# A minibinder against a DUF2188 protein: review of the interface

The target is a DUF2188 domain-containing protein from Nitrospiraceae, and the sequence used may be one domain of it.

Target sequence: MAEWVTYKNHKIKACSQHLGGDQWSPKALAWLSEGGRAPMKTLEGESHEVRDTEKKANEIALGKAKKWIDQHQ

Starting minibinder, 91 residues: ESVLAAIARVRRYLERQRDYLEKKLLANFNRQLDDLRDFHDEDGLSEIDKMILIKPIKTLFGDAKRLVAKNKAAMAAAASGLGPAAAAHHQ

This is the structural model for those sequences.
């Protein structure tokens, strides 16, 4: 499976949810790389952010995760 | 219930319901379970720390159940929309 992306002091895994057909909902998991006990954050897209490929949905999910990390340093 | 047992339970459910899931959709669920299993296997985590994975696994299980229910409903609606007469004419 694809490796986690490192961003600042977190790891991010883009793991968008297939909805059937050409529909993918953005989804990512973010985890503090320094602490094993930190809660895992799930970043999910809204219904209008559904895309027709996994790659596009993952790009949105990764961006959401990075934005969240920037806002909660 | 252990994290690995929870993952296995979702995999068994997906296998039982495979007729209601597109191949790509099923592969996506299994890939997400693989990601969670890989996270579980990452070094430096205690068994207590690994329990944070239970919620994401249960969420994934719930998502699978909802998509199976949606697909079953769609198949039932398609059958009703076609009607017995329409189905007979396609033979």
């Amino acid at each position: 499976m694809a490796e986690w992306v490192t961003y600042k002091n977190h790891k991010i895994k883009a793991c968008s949810q297939h909805l059937g057909g050409d529909q993918w909902s953005p989804k990512a998991l973010a985890w503090l790389s320094e602490g094993g006990r930190a809660p895992m954050k799930t970043l999910e897209g809204e219904s209008h952010e559904v895309r027709d490929t996994e790659k596009k949905a993952n790009e949105i999910a990764l961006g959401k995760a990075k934005k969240w990390i920037d806002q909660h340093q | 219930e252990s994290v690995l047992a929870a993952i296995a339970r979702v995999r068994r459910y997906l296998e039982r319901q495979r007729d209601y899931l597109e191949k790509k959709l099923l592969a996506n669920f299994n890939r997400q379970l693989d990601d969670l299993r890989d996270f579980h296997d990452e070094d430096g985590l205690s068994e207590i720390d690994k329990m944070i994975l239970i919620k994401p696994i249960k969420t994934l299980f719930g998502d699978a159940k909802r998509l199976v229910a949606k697909n079953k409903a769609a198949m039932a609606a398609a059958a009703s929309g076609l009607g017995p007469a329409a189905a007979a004419h396609h033979q």

Nothing here has been measured in a laboratory: the structures and all effects on binding are computed.

The starting design meets the target mainly through its second and third helices. Just ahead of helix 2, binder E22 lies against target G20 and hydrogen bonds to the backbone of G21. Binder L25, N28, F29 and Q32 then follow the target's S16 to L19 stretch, with Q32 also reaching target K27. Farther along, binder R31 and D35 form salt bridges with target E54 and K13, respectively.

The other end of the interface is more hydrophobic. Binder F39 sits among target W4, W31 and M40, while D49, I52 and P56 of helix 3 rest against target G36, W31 and M40, in that order.

Each round edits the reference, meaning the best design so far, and is judged against it.

## The H18 strand and the face of helix 3

Round 1 changes L to T at position 25 and I to Y at position 52, and the pair is expected to help greatly. In helix 2, L25 offers only nonpolar contact to target H18 and L19. Threonine stays against H18 and adds hydrogen bonding to it, including through the backbone. In helix 3, I52 touches target W31, whereas tyrosine lies along the target loop at R37, A38 and P39. Binder K24 also gains contact with target H18 and W24, and binder L67 with target L19.

Both the polar pairing and the wider loop coverage could contribute, and their shares cannot be separated. This design becomes the reference.

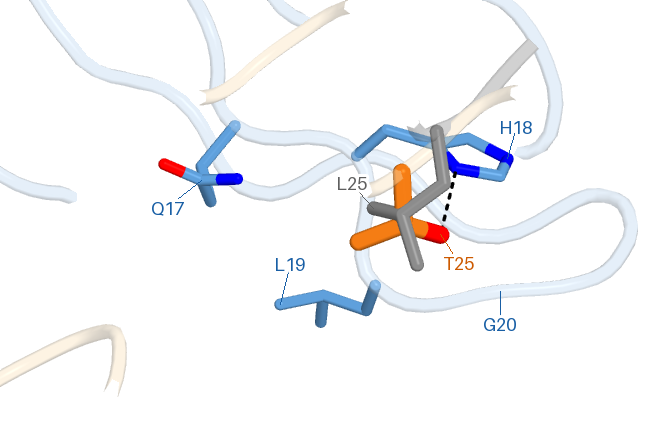
L to T at position 25 beside target Q17, H18, L19 and G20, with the old side chain in gray, the new one in orange and target residues in blue. The close-ups each come from a single predicted structure, whose polar contacts are dashed; a bond that most other predictions lack is treated as absent in the text.

Round 2 makes two edits in helix 3, Y to F at position 52 and L to V at position 53, which together are predicted to be harmless. Phenylalanine covers the same target residues, R37 to P39, and valine still reaches target M40. The tyrosine hydroxyl therefore seems dispensable here. With nothing gained, the reference keeps Y52 and L53.

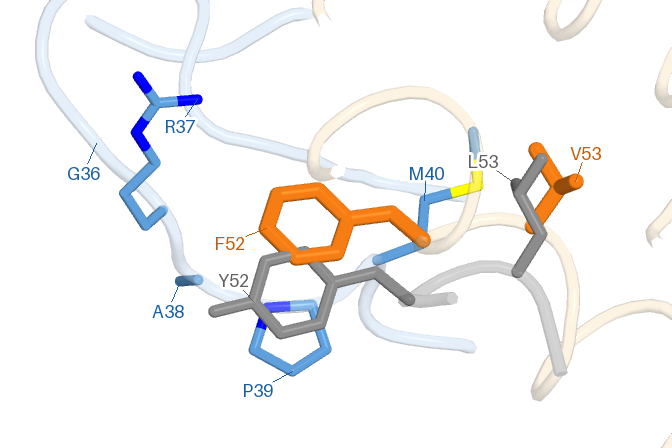
Y to F at position 52 and L to V at position 53, beside target G36 through M40.

In round 3, K to R at position 70 is expected to make no difference. Neither side chain holds a lasting contact with the target from this part of helix 3, and the charge is unchanged. K70 stays.

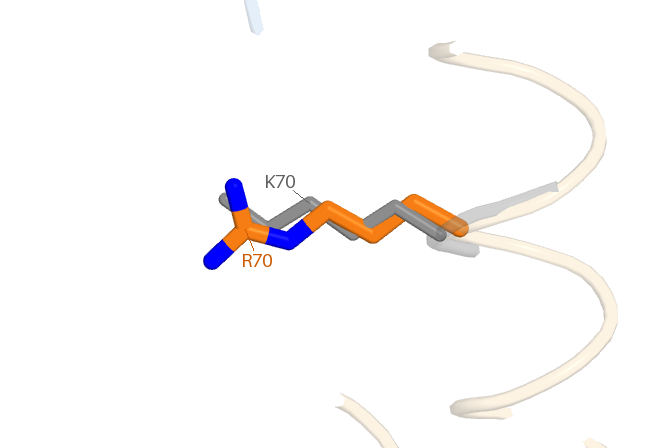
K to R at position 70, with no target residue near enough to draw.

Round 4 changes D to Q at position 49, with a neutral predicted effect. Aspartate at this helix 3 site leans on target G36, while the longer, uncharged glutamine hydrogen bonds to the backbone of target G35. One loop contact appears to replace another of similar worth, and the edit is not kept.

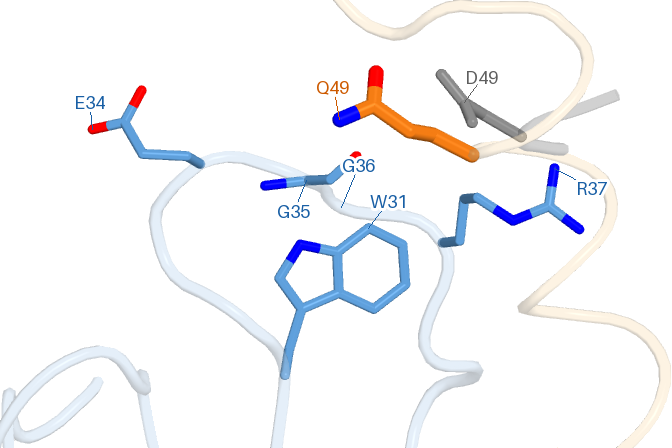
D to Q at position 49, near target W31 and E34 through R37.

## Helix 2 and the approach to W31

D to E at position 35, in round 5, is predicted to be harmless. Aspartate in helix 2 both touches target K13 and forms a salt bridge with it; glutamate keeps the touch but loses the bridge. That ion pair may contribute little, as is common where water competes for the charges. The reference is unchanged.

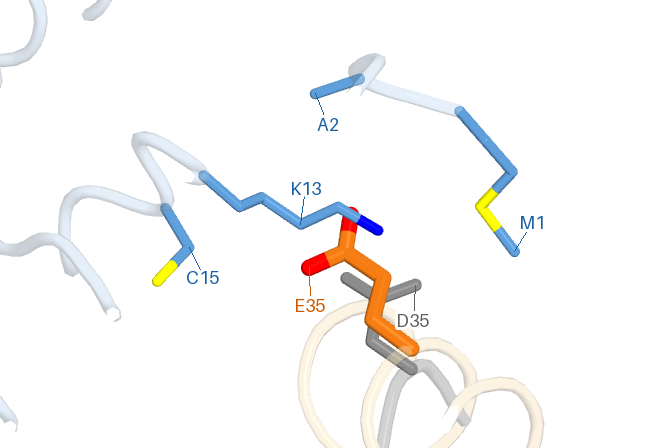
D to E at position 35, with target M1, A2, K13 and C15.

Round 6 changes D to N at position 43 and is expected to help. The residue sits in the loop between helices 2 and 3, where aspartate has no stable target contact and asparagine only grazes target W31. Elsewhere, binder Y52 gains a backbone-to-backbone hydrogen bond with target M40, and binder D49 leaves target G36.

Removing the charge may let the loop and helix 3 settle differently, since the residue's own contacts hardly explain the gain. N43 is carried forward.

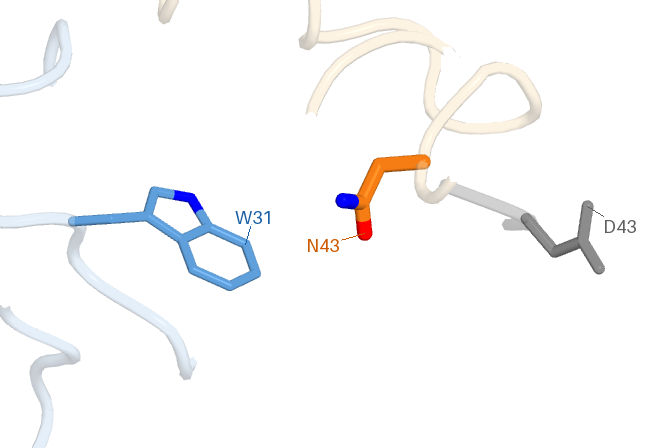
D to N at position 43 near target W31, with the old binder laid onto the new pose.

In round 7, N to Y at position 28 is predicted to be very harmful. From helix 2, asparagine hydrogen bonds to target Q17 and to the backbone of S16 and H18. Tyrosine lies across those residues and bonds to the backbone of target C15 instead. Binder T25 loses its backbone hydrogen bond with target H18, and binder Q32 loses its bonds to target Q17 and K27.

New contacts, including binder Q32 with target K13 and binder L45 with target W31, do not compensate. A small amide can both donate and accept hydrogen bonds close to a backbone, and a bulky ring probably disrupts that fit for its neighbours too. N28 stays.

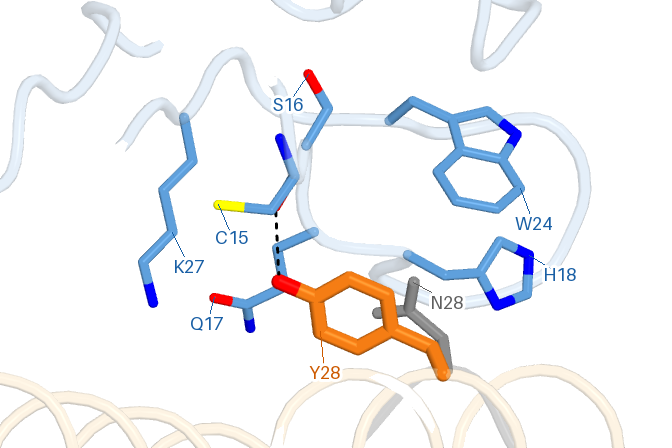
N to Y at position 28, among target C15 through H18, W24 and K27.

Round 8 applies D to Q at position 49 to the reference that now carries N43, and it is predicted to be helpful. Here D49 has no persistent target contact to give up. Glutamine bonds to the backbone of target G35 and also rests on W31. Binder L45 and L53 join it against that tryptophan, and binder K55 meets target P39.

The same edit is neutral in round 4, so its value appears to depend on the arrangement that comes with N43. Q49 enters the reference.

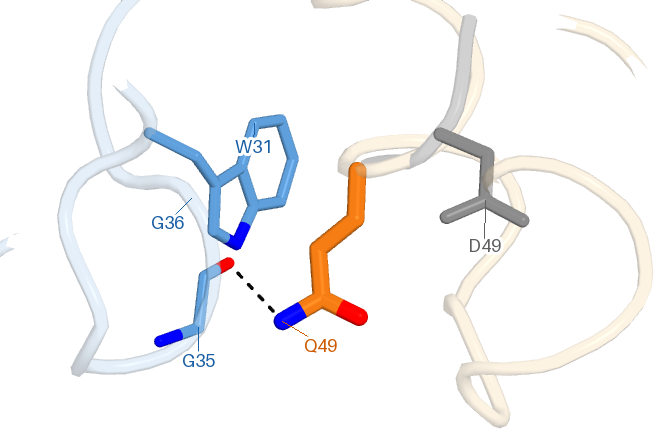
D to Q at position 49, beside target W31, G35 and G36.

## Around Q17, K27 and L29

Round 9 combines Q to H at position 32 with Y to Q at position 52, and is expected to hurt badly. In helix 2, histidine exchanges the hydrogen bonds to target Q17 and K27 for bonds to the backbone of C15 and S16. In helix 3, Y52 by now covers target W31 and G36 through P39 and has its backbone bond to M40. Glutamine manages only contact with P39 and a bond to the R37 backbone.

Binder L45 and L53 also leave target W31, and binder K55 leaves P39. Both regions are disturbed, so neither edit alone can be blamed, and neither is kept.

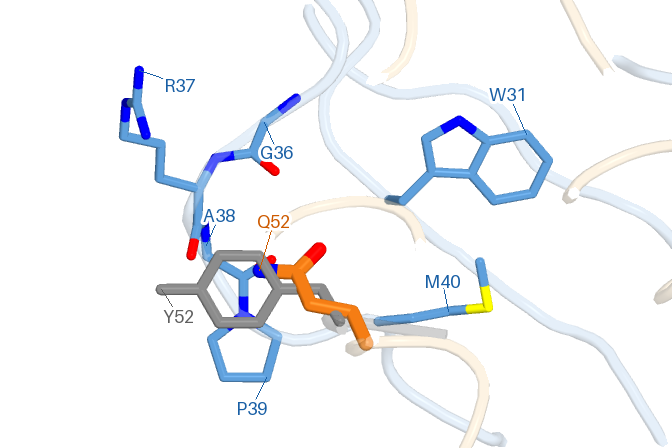
Y to Q at position 52, with target W31 and G36 through M40.

Little change is predicted for round 10, L to I at position 36. This helix 2 leucine only brushes target L29 and M40, and isoleucine brushes L29 alone. Such a loose contact seems indifferent to where the side chain branches. The reference retains L36.

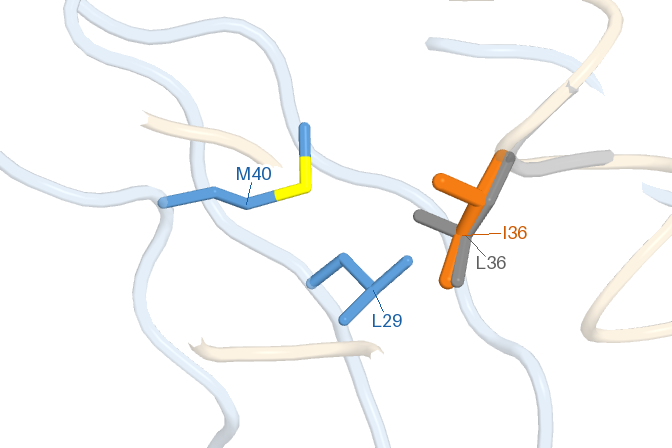
L to I at position 36, near target L29 and M40.

Round 11, D to E at position 63, is predicted to be harmless. Either acid reaches from helix 3 to form a salt bridge with target K27, and either sits close to the like charge of target E44. Glutamate adds some contact with K27 but leaves that mix of attraction and repulsion in place. D63 remains.

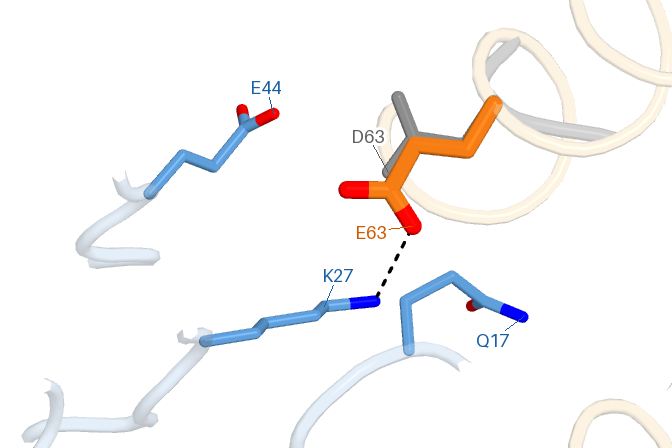
D to E at position 63, with target Q17, K27 and E44.

## The W4, W31 and M40 patch

Round 12 changes R to A at position 31 and F to W at position 39, both in helix 2, and is predicted to be strongly harmful. Alanine cannot make the salt bridge to target E54. Tryptophan touches only target W31, where phenylalanine also reaches W4 and M40. Binder D35 lies less closely against target K13, and binder L45 and Y52 come away from W31. The lost charge pair and the larger ring are both plausible causes, and the reference takes neither edit.

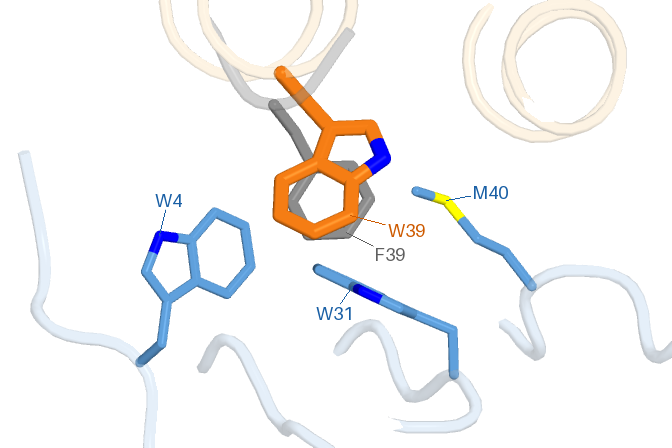
F to W at position 39, beside target W4, W31 and M40.

In round 13, L to M at position 45 together with L to W at position 53 is expected to hurt severely. In the binder loop, methionine loses the leucine's contact with target W31. In helix 3, tryptophan keeps the same target partners, W31 and M40, but its neighbours suffer: binder Y52 loses target G36 and the backbone bond to M40, and binder K55 loses target P39.

The big ring may push helix 3 off the target loop, although the loss at position 45 could matter as much. Both leucines stay.

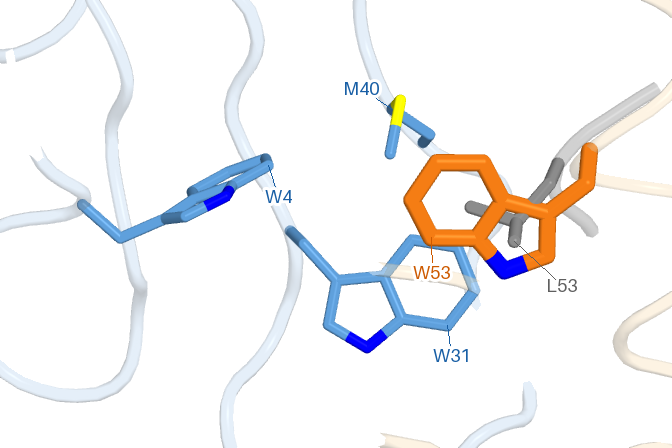
L to W at position 53, beside target W4, W31 and M40.

Round 14 makes the edit F to W at position 39 alone, and it is predicted to be harmful. Tryptophan holds target W31 and M40 but misses W4. Binder L45 and L53 lose W31, and the backbone bond between binder Y52 and target M40 disappears. The patch seems to accommodate a phenyl ring better than the larger indole, so F39 is retained.

The penalty is smaller than in round 12, which suggests that removing R31 has a cost of its own, at least alongside W39.

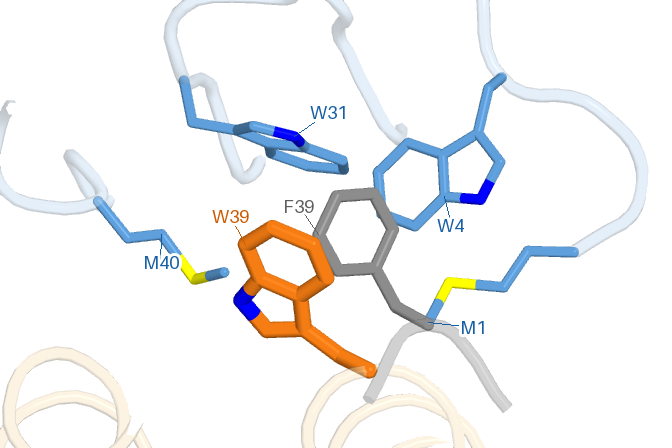
F to W at position 39, with target M1, W4, W31 and M40.

## The flanks, the binder's tail and the P39 loop

Round 15 changes K to V at position 24 and is expected to leave binding much the same. Both residues reach from helix 2 to target H18 and W24, so the contact probably relies on the side chain's carbons more than on its charge. The reference keeps K24.

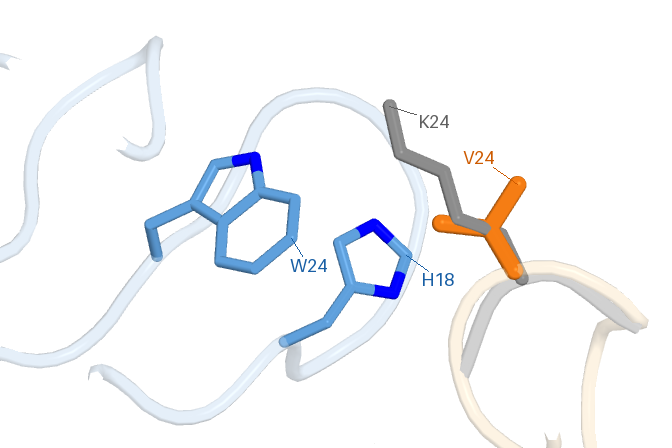
K to V at position 24, beside target H18 and W24.

K to R at position 55, in round 16, is predicted to be harmless. Either long, basic side chain extends from helix 3 to lie against target P39. A new hydrogen bond between binder N43 and target K11 brings no evident advantage, and the edit is not adopted.

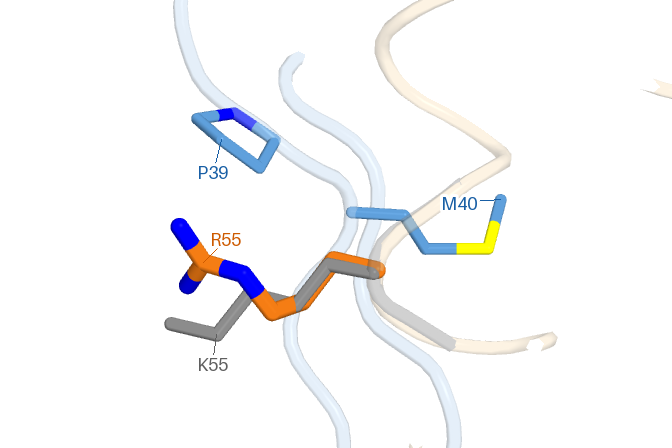
K to R at position 55, near target P39 and M40.

No effect is expected from round 17, Q to L at position 91. This is the binder's C-terminal residue, and it has no settled contact with the target whether polar or hydrophobic. Q91 stays.

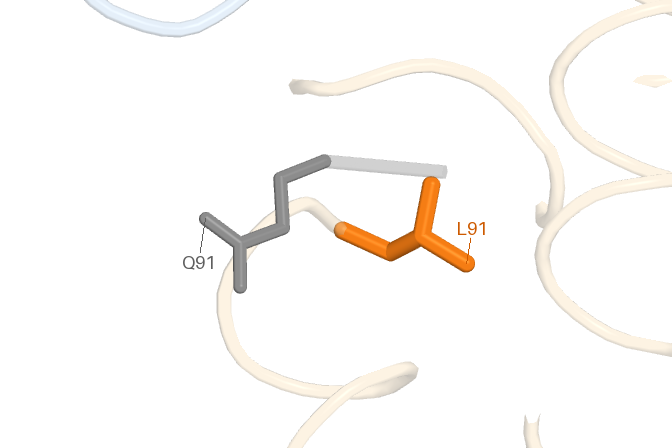
Q to L at position 91, with the old binder laid onto the new pose and no target residue near enough to draw.

Round 18 pairs Y to R at position 52 with L to V at position 67, both in helix 3, and the combination is predicted to be harmless. Arginine covers much the same target surface as tyrosine, including W31 and R37 through P39. It preserves the backbone bond to M40 and adds hydrogen bonds to the backbone of target L32 and A38, while binder I48 gains contact with target R37. The shorter valine, however, scarcely reaches target L19, on which leucine rests.

The edits may each be neutral or may offset one another. The reference stands.

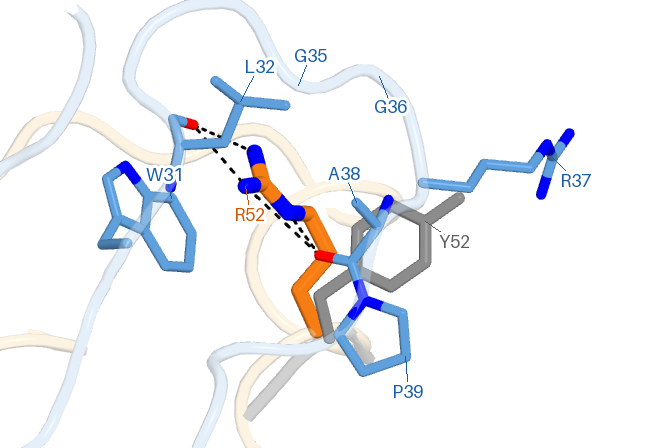
Y to R at position 52, with target W31, L32 and G35 through P39.

## The whole interface

The best design overall comes from round 8 and is predicted to bind far better than the start. It carries L to T at position 25, D to N at position 43, D to Q at position 49 and I to Y at position 52.

Its sequence: ESVLAAIARVRRYLERQRDYLEKKTLANFNRQLDDLRDFHDENGLSEIQKMYLIKPIKTLFGDAKRLVAKNKAAMAAAASGLGPAAAAHHQ

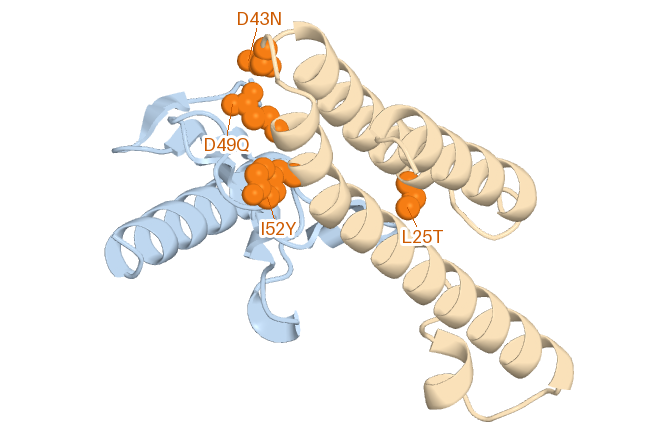
The whole final complex, with the target in pale blue, the binder in pale orange and the side chains that differ from the start as orange spheres.

Along the target's S16 to H18 stretch, the predictions favor modestly sized polar side chains that form hydrogen bonds. Binder N28 has the most direct support, while T25 and Q32 fit the pattern but are only edited in pairs. Binder R31, opposite target E54, also looks worth keeping.

Around target W31 and M40, they favor phenylalanine at binder position 39, with leucines at 45 and 53. Along the target's G35 to P39 loop, position 52 appears to need a side chain large enough to span several residues: tyrosine serves, as do phenylalanine and arginine in the pairs tried. Neutral amides are preferred to aspartates at binder positions 43 and 49, with Q49 expected to help only once N43 is present.

Binder positions 24, 35, 36, 55, 63, 70 and 91 tolerate the edits tried but gain nothing from them. The predictions argue against tyrosine at 28, tryptophan at 39, and the pairings of H32 with Q52 and M45 with W53. Each of these also costs other binder residues their contacts, so the favored side chains are those that fill their own site while leaving the hydrogen bonds near target Q17 and the cluster around target W31 intact.